Design notes on a minibinder for bacterial cytochrome c

The target was cytochrome c from Bacteria, with this sequence: MSISTRASLLSGVLAALAMGGCDTTPVNNNQNYMPEQPIAFSHAVHAGHYEIDCQYCHVGAEKSRHASIPHAGVCMNCHTQVKTDSPEIQKLTEAVKANKPIEWVRVHRLPDHAYFNHASHVTSGLECQKCHGPVQEMVRLEQVEPMTMGWCLDCHRQTQESRPQAPVPPLASGVLMASASGTPRATAPVTPAPRTLNPPTDCSGCHR
The binder was a 75-residue minibinder, which started as: QLPKDEKLTEKEKEKLKEKKEFEKKQMKRFIKMLKKRLKRPDPKDPPDPPDEDPEIKKQLKKVLKEMEKKLEKMP

This is the structural model for those sequences.
Amino acid sequence: MSISTRASLLSGVLAALAMGGCDTTPVNNNQNYMPEQPIAFSHAVHAGHYEIDCQYCHVGAEKSRHASIPHAGVCMNCHTQVKTDSPEIQKLTEAVKANKPIEWVRVHRLPDHAYFNHASHVTSGLECQKCHGPVQEMVRLEQVEPMTMGWCLDCHRQTQESRPQAPVPPLASGVLMASASGTPRATAPVTPAPRTLNPPTDCSGCHR
Amino acid sequence: QLPKDEKLTEKEKEKLKEKKEFEKKQMKRFIKMLKKRLKRPDPKDPPDPPDEDPEIKKQLKKVLKEMEKKLEKMP
Repeated sequence: MSISTRASLLSGVLAALAMGGCDTTPVNNNQNYMPEQPIAFSHAVHAGHYEIDCQYCHVGAEKSRHASIPHAGVCMNCHTQVKTDSPEIQKLTEAVKANKPIEWVRVHRLPDHAYFNHASHVTSGLECQKCHGPVQEMVRLEQVEPMTMGWCLDCHRQTQESRPQAPVPPLASGVLMASASGTPRATAPVTPAPRTLNPPTDCSGCHR
Repeated sequence: QLPKDEKLTEKEKEKLKEKKEFEKKQMKRFIKMLKKRLKRPDPKDPPDPPDEDPEIKKQLKKVLKEMEKKLEKMP
């Protein structure tokens, strides 16, 4: 057997392993995931009925990549006095007295290796419900949106396409400049995005 | 914090100041929101059973008083 024949077999095995390693990985998608929590916290009560601001509890959302789960101290600002004889508040109070963190179950999941920044989305004027759905109606928190790469790109592309087009300066040669997508996409009815809002649609915008 | 007698760097002083200002801003936001909630009139025809425990409004007034005291003590 020649060296070329063995090299061809090795190339064939590596190609098969590469294709196997490029197998369609399952999308890390928690859509419809609605777990029980160690304390039965209701967004419908707090954000819906009492209209407590999202950023009061989720202090990281406007300043960092992560919205962060609130520390129990935020809860105790009210629950030292509010519904103190409730079994759920008693669980909260006991955890605080024991200096034990509450073992919240993570509900929302991003695609692997994706960089996401809450602060930039919040400060651009997006409502939390745009991504998280009607959380102010949820007794038990659920990931409603798929939060896949395609879902992010759909919003980013739709936002770019809804921007007012900048005036195209005439070139010395008279070349017309194409739009960003080349063809208009069908879009849902949306308010036109401001020209300064330019969400990334390229790989390096999210995968760095 | 073991090195209690160490002076804070200028960077650490600035971060501490920013943290305190942020905490004060969040407390003011919460007090404003709670005052707005407490000014809502009771519904004339409440659902049966009522959505809101009437004792909670009383308890929230106590929370408001405590938060206002805390705000006065913030630097």
Everything reported here, structures and effects alike, was computed by a structure prediction model, and no binding was measured.

The first design combined F22V, D51Q, E52Y and V63R. In the baseline, the binder's Phe22, on helix 1, packed against the target's Val59 and Lys63. The other three sat on helix 2: Asp51 had no steady contact, Glu52 hydrogen-bonded to the target's His49, and Val63 lay against Cys78 and Gln81. Predicted affinity was about level, so the baseline was kept. The binder shifted in its modelled pose. Val22 lost steady contact, Gln51 made only slight ones, Tyr52 packed on His49, and Arg63 hydrogen-bonded to the backbone of Asn77 while still lying on Gln81. Elsewhere, Arg37 lost its hydrogen bond to His49 and Leu60 its packing on Tyr50. New contacts probably offset lost ones.

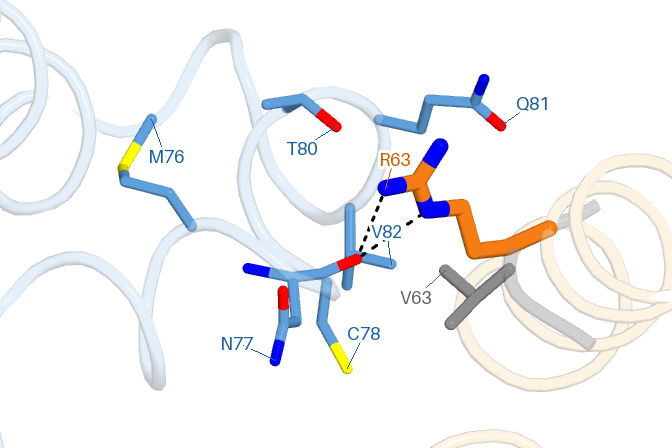
Close-up of V63R, with the old side chain in gray, the new one in orange and target residues Asn77, Cys78 and Gln81 among those in blue. Only one of the repeated predictions is pictured each time, with dashes for its possible hydrogen bonds; some don't hold up in repeat predictions, and the text doesn't count them.

The next design carried a single mutation, L60M. Leu60, on the binder's helix 2, packed against the target's Tyr50, an aromatic residue in a helix. The predicted effect was negative, and Leu60 stayed in the baseline. Met60 still packed on Tyr50, and the binder's Phe22 even gained a contact with Glu62. The contacts therefore do not explain the drop; they show only that keeping a greasy side chain on Tyr50 was not enough.

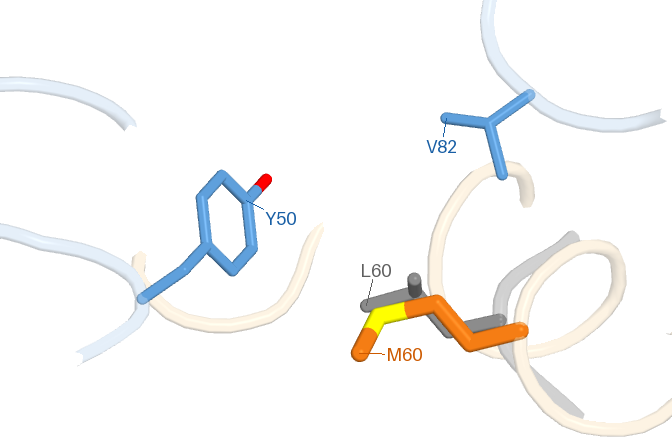
Close-up of L60M, with target residues Tyr50 and Val82.

R29E, F30Y and Q59K were then tried together. On the binder's helix 1, Arg29 formed a salt bridge with the target's Glu62, and Phe30 packed on Tyr56 and Cys78. On helix 2, Gln59 packed on Gln81 and Val82 and hydrogen-bonded to the backbone of Lys83. The modelled interaction got weaker, and the baseline did not change. Glu29 had no steady contact, Tyr30 packed on Tyr56 and Val59 but no longer on Cys78, and Lys59 kept only Gln81. The binder's Asp51 did gain a salt bridge with Lys83. One likely contributor was Glu29, which put a negative charge near the target's own negative Glu62, though the three mutations cannot be separated.

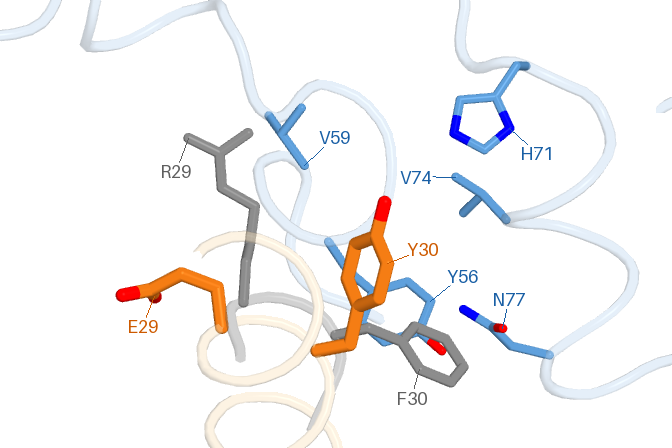
Close-up of F30Y and R29E, with the old binder laid onto the new pose and target residues Tyr56, Val59 and Asn77 among those drawn.

Another design joined R29N, E52S, I56M and Q59L. The baseline's Arg29 bridged to Glu62, Glu52 hydrogen-bonded to His49, Ile56 packed on Tyr50 and Lys83, and Gln59 held Gln81, Val82 and the backbone of Lys83. This design scored below the baseline, which was retained. The model did not settle on a reliable placement, so no new contacts can be described. A plausible factor is that Leu59 cannot make the side-chain hydrogen bond that Gln59 made, but any of the four could have contributed.

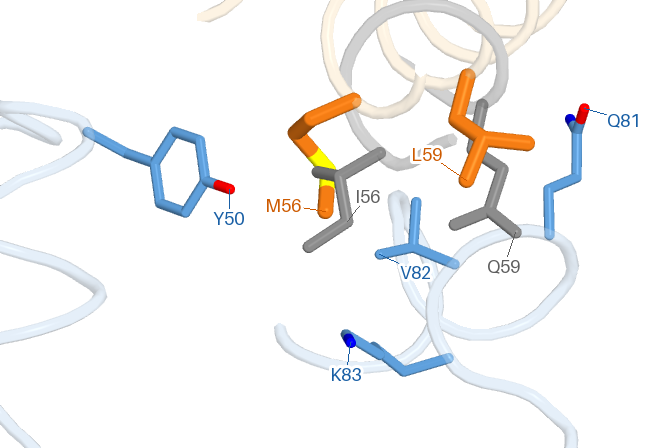
Close-up of I56M and Q59L, with target residues Tyr50, Gln81, Val82 and Lys83.

F30E, R37N, R40Y and E66D came next. Phe30 packed on the target's Tyr56 and Cys78. Arg37, also on helix 1, hydrogen-bonded to His49 and lay against Tyr50, while Arg40, in the loop after that helix, paired with the negative Glu51. Glu66, on helix 2, only grazed Gln81. Predicted affinity fell by a large margin, and none of the four was adopted. The predicted pose was too uncertain to read contacts from. Glu30 would put a charge where an aromatic ring had packed, a likely part of the problem, but the design does not isolate it.

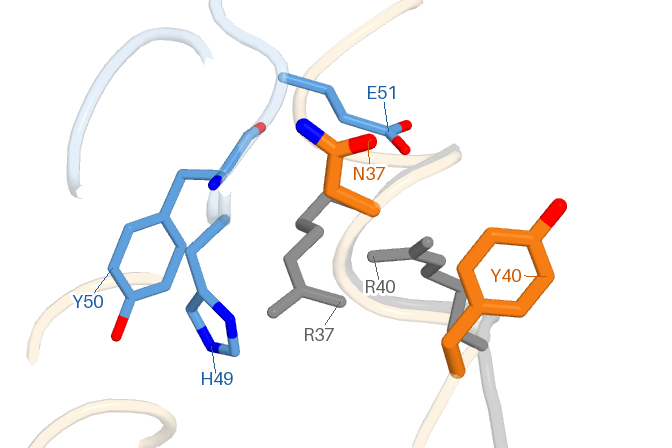
Close-up of R37N and R40Y, with the variant laid onto the earlier design's pose and target residues His49, Tyr50 and Glu51.

R37M, I56V and L60D changed three binder residues that all met the target's Tyr50. Arg37 also hydrogen-bonded to His49, and Ile56 also packed on Lys83. Predicted affinity was much lower, and the baseline stood. Again the model gave no dependable arrangement at the interface. Asp60 is a likely contributor, since it replaced a greasy side chain on an aromatic ring with a small charged one; the shares of Met37 and Val56 remain unknown.

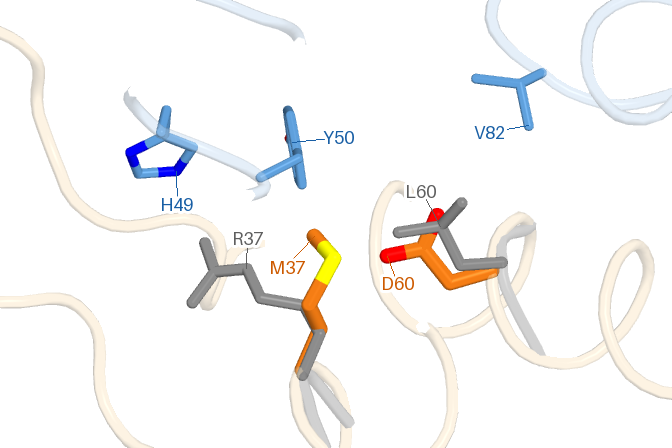
Close-up of R37M and L60D, with the variant laid onto the earlier design's pose and target residues His49, Tyr50 and Val82.

D51S, E52L and I56K followed, all on the binder's helix 2. Asp51 had no steady contact, Glu52 hydrogen-bonded to His49, and Ile56 packed on Tyr50 and Lys83. The predicted effect was negative, so these mutations were dropped. Ser51 still touched nothing steadily, while Leu52 and Lys56 both packed on His49 and Tyr50. Nearby, Arg37 lost its hydrogen bond to His49, and Gln59 lost both its packing on Gln81 and its hydrogen bond to the backbone of Lys83. Lys56 brought a positive charge towards the target's positive Lys83, which may have disturbed this edge of the site.

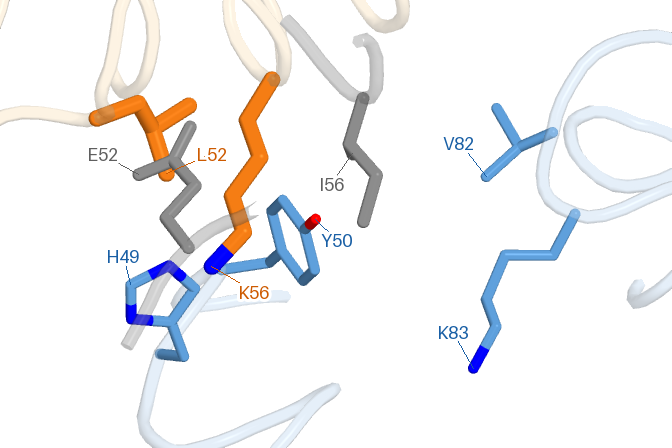
Close-up of I56K and E52L, with target residues His49, Tyr50, Val82 and Lys83.

K62Q was tested alone. Lys62, on helix 2, made only a marginal contact with the target's Gln81. Predicted affinity was essentially unchanged, and the baseline kept its lysine. Gln62 packed more firmly on Gln81, yet this brought no clear benefit. Losing the lysine's charge seems to have mattered little here.

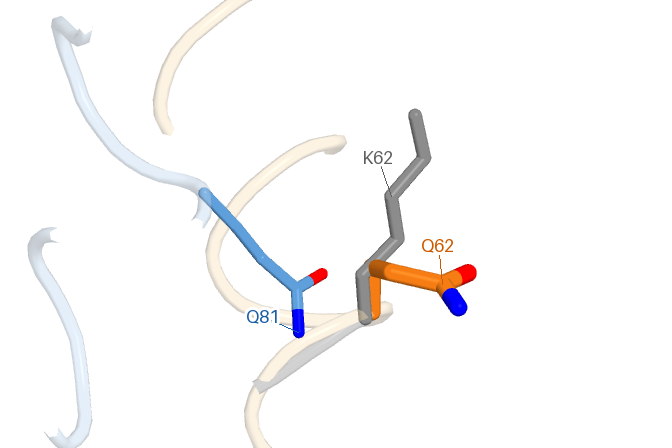
Close-up of K62Q, with target residue Gln81.

Q26L, Q59V and V63M were combined next. Gln26, on helix 1, lightly touched Gln55, Tyr56 and Glu62. Gln59 held Gln81, Val82 and the backbone of Lys83, and Val63 packed on Cys78 and Gln81. The modelled interaction got weaker, and the baseline remained in place. No trustworthy pose came out, so the new contacts are unknown. Val59, like leucine at that position, lacks a side chain able to hydrogen-bond to Lys83, which may have counted against the design.

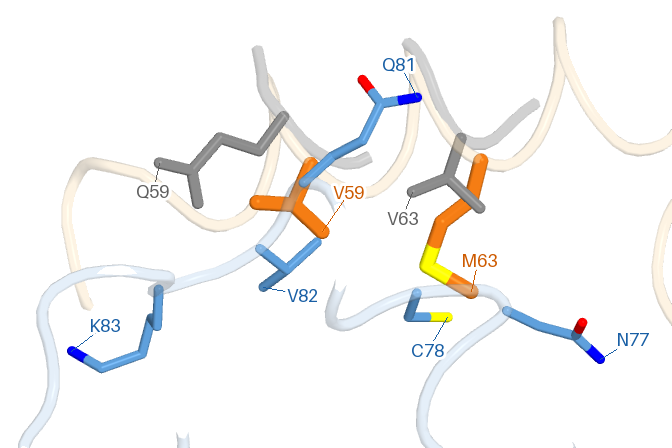
Close-up of Q59V and V63M, with the variant laid onto the earlier design's pose and target residues Cys78, Gln81 and Lys83 among those drawn.

Position 26 was then changed by itself, with Q26R. The old glutamine had only light contacts with the target's Gln55, Tyr56 and Glu62. Predicted affinity rose, and Arg26 became part of the baseline. Its side chain hydrogen-bonded to the backbone of Tyr56 and packed on Tyr56 and Val59. Phe22 gained a contact with Glu62 and Phe30 one with Ile52, while Ile56 lost its packing on Tyr50. The likely reason is that arginine is longer than glutamine and can both hydrogen-bond and lie against neighbouring side chains.

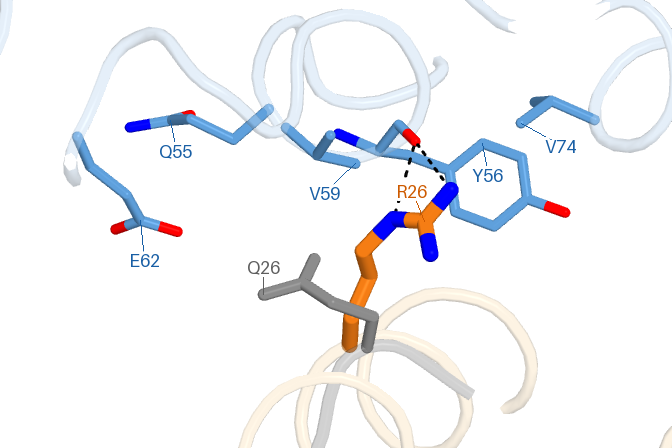
Close-up of Q26R, with target residues Tyr56, Val59 and Glu62 among those drawn.

On that new baseline came F22Y, R37Q, L60Y and K70R. Phe22 packed on Glu62 and Lys63. Arg37 hydrogen-bonded to His49 and its backbone and packed on His49 and Tyr50. Leu60 lay on Tyr50 and Val82, and Lys70, on helix 2, hydrogen-bonded to Asn77. The design came out level with the baseline, and nothing was carried forward. Tyr22 kept Lys63, Gln37 moved its hydrogen bond to the backbone of Tyr50, Tyr60 kept Tyr50, and Arg70 still bonded to Asn77. Lys36 gained a salt bridge with Glu51, but Phe30 lost Ile52 and Ile56 lost Lys83. Gains and losses again appeared to balance.

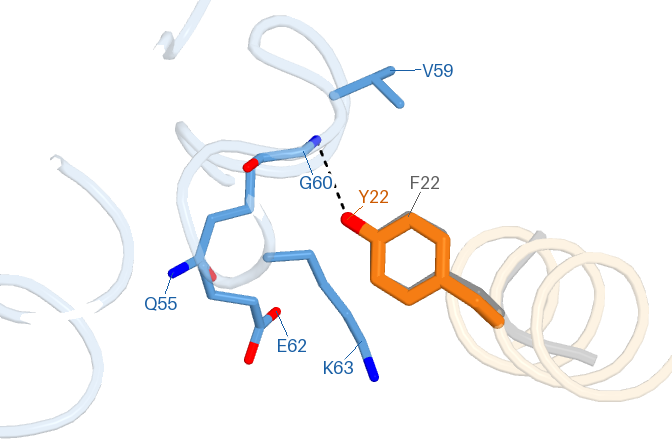
Close-up of F22Y, with target residues Val59, Glu62 and Lys63 among those drawn.

K36R, K62I and E66M were grouped in the next design. Lys36, on helix 1, had no steady contact. On helix 2, Lys62 packed on Gln81 and Glu66 just brushed it. There was no real shift in predicted affinity, and the baseline was left alone. Arg36 still made no steady contact, while Ile62 and Met66 both packed on Gln81. Extra greasy contact with this polar residue seems to have been worth little.

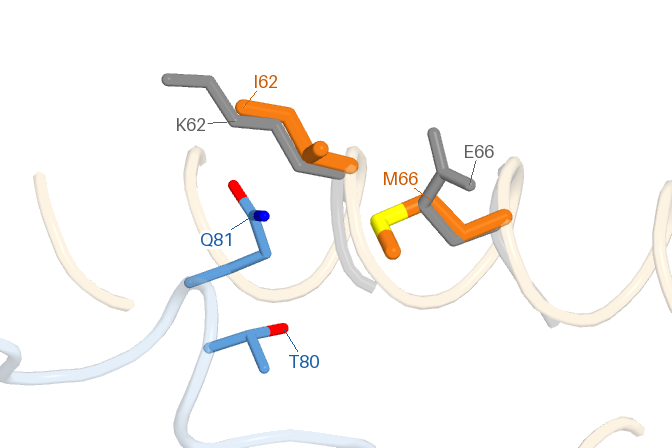
Close-up of E66M and K62I, with target residues Thr80 and Gln81.

F22L, R26I and F30Y altered three helix 1 positions at once. Phe22 packed on Glu62 and Lys63, Arg26 hydrogen-bonded to the backbone of Tyr56 and packed on Tyr56 and Val59, and Phe30 packed on Ile52, Tyr56 and Cys78. Predicted affinity dropped sharply, and all three were set aside. The model offered no clear pose. Ile26 could not have kept arginine's side-chain hydrogen bond, a probable but unisolated cause.

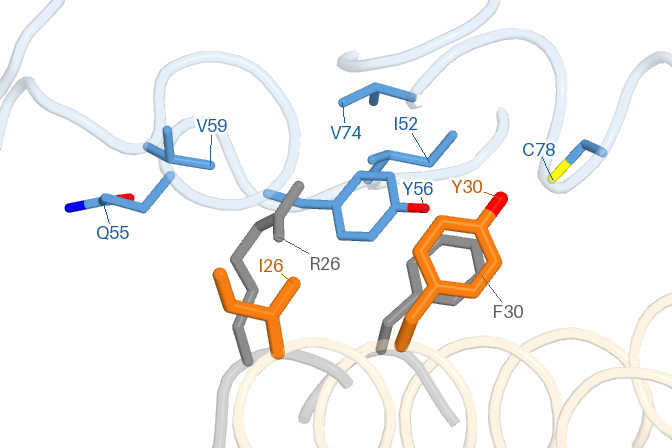
Close-up of F30Y and R26I, with target residues Ile52, Tyr56, Val59 and Cys78 among those drawn.

F22M, D48F, D53E and K62I made up another design. Phe22 lay on Glu62 and Lys63, and Lys62 packed on Gln81. Asp48, in the loop between the helices, and Asp53, on helix 2, had no steady contacts. This design scored above the baseline and replaced it, all four mutations included. Met22 kept only Lys63 and Ile62 stayed on Gln81, but Phe48 packed on Val45, His49 and Tyr50, and Glu53 hydrogen-bonded to His49 and Tyr50. The loop residues Pro43 and Pro47 also gained contacts with His49. The new aromatic and greasy contact around His49 probably helped, though the mutations were not tested apart.

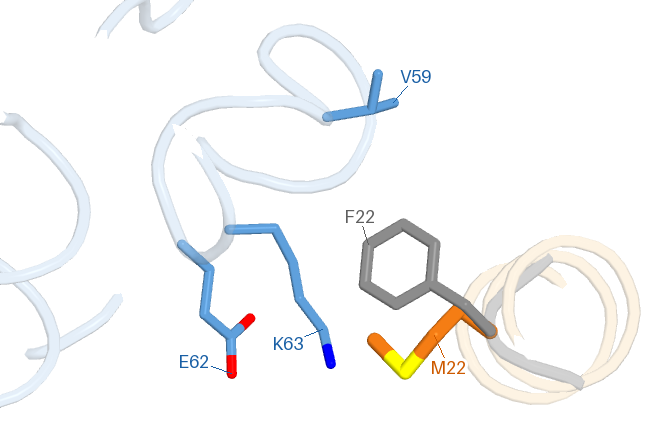
Close-up of F22M, with target residues Val59, Glu62 and Lys63.

From there, R29L, F30L and R37V were introduced on helix 1. Arg29 now only skimmed Asp53, Phe30 packed on Ile52, Tyr56 and Cys78, and Arg37 hydrogen-bonded to His49 and its backbone and packed on Tyr50. Predicted affinity was higher, and all three joined the baseline. Leu29 packed on Asp53, Gln55 and Tyr56, Leu30 kept Tyr56 and Cys78, and Val37 kept Tyr50 without the hydrogen bonds. Met22 gained Val59, and the binder's Lys25 gained a hydrogen bond to Gln55 and a salt bridge with Glu62. The added greasy contact at position 29 may have outweighed the lost polar ones, but the three were not separated.

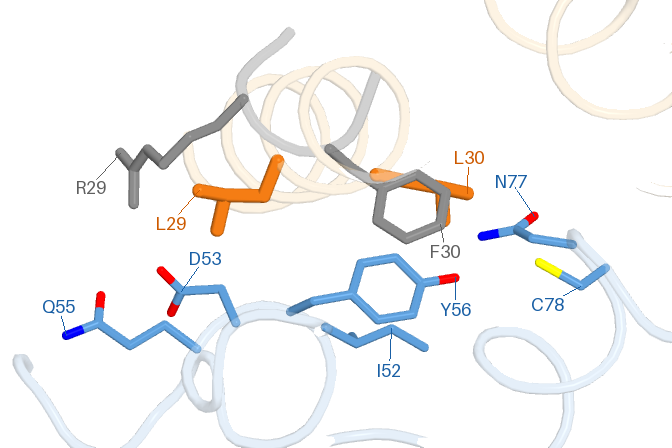
Close-up of F30L and R29L, with target residues Asp53, Gln55, Tyr56 and Cys78 among those drawn.

This last design was the best overall, with a predicted affinity far above that of the starting binder: QLPKDEKLTEKEKEKLKEKKEMEKKRMKLLIKMLKKVLKRPDPKDPPFPPDEEPEIKKQLKIVLKEMEKKLEKMP

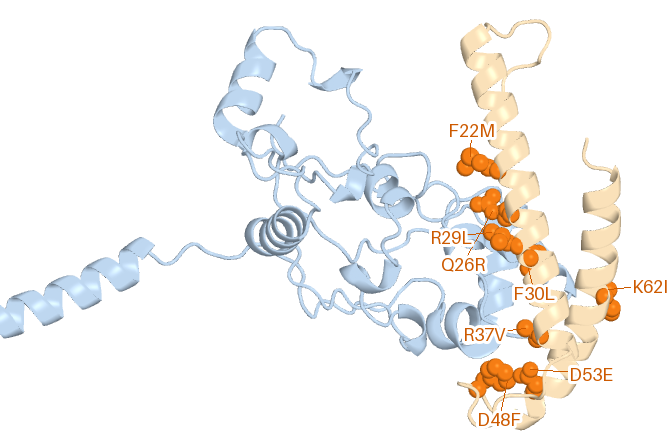
The whole final complex, with the target in pale blue, the binder in pale orange and the side chains that differ from the start as orange spheres.

Taken together, the predictions favor a binder that lays greasy side chains on the target's Tyr50, Tyr56 and Cys78 and places polar or charged groups around them. Position 26 gave the clearest lesson: arginine alone improved on glutamine, while the designs with leucine or isoleucine there did worse. Position 60 favored leucine over methionine, and aspartate appeared only in a much weaker design. Position 30 suited phenylalanine or leucine; tyrosine and glutamate came only in losing groups.

Other lessons are less certain because mutations came together. Gln59 is best kept, since lysine, leucine and valine all appeared in weaker designs, and the same caution covers Ile56. Leucine at 29, phenylalanine at 48 and glutamate at 53 belonged to improved groups, with the last two meeting His49 and Tyr50. Position 37 follows no simple rule: valine was in a winning group, glutamine in a neutral one, and asparagine and methionine in much weaker ones. Position 62 tolerated lysine, glutamine or isoleucine. For charge, the final model pairs Lys25 with Glu62, and Lys36 and Arg40 with Glu51. It seems wise to avoid negative charge facing those glutamates, and charge in place of the greasy residues at 30, 56 and 60.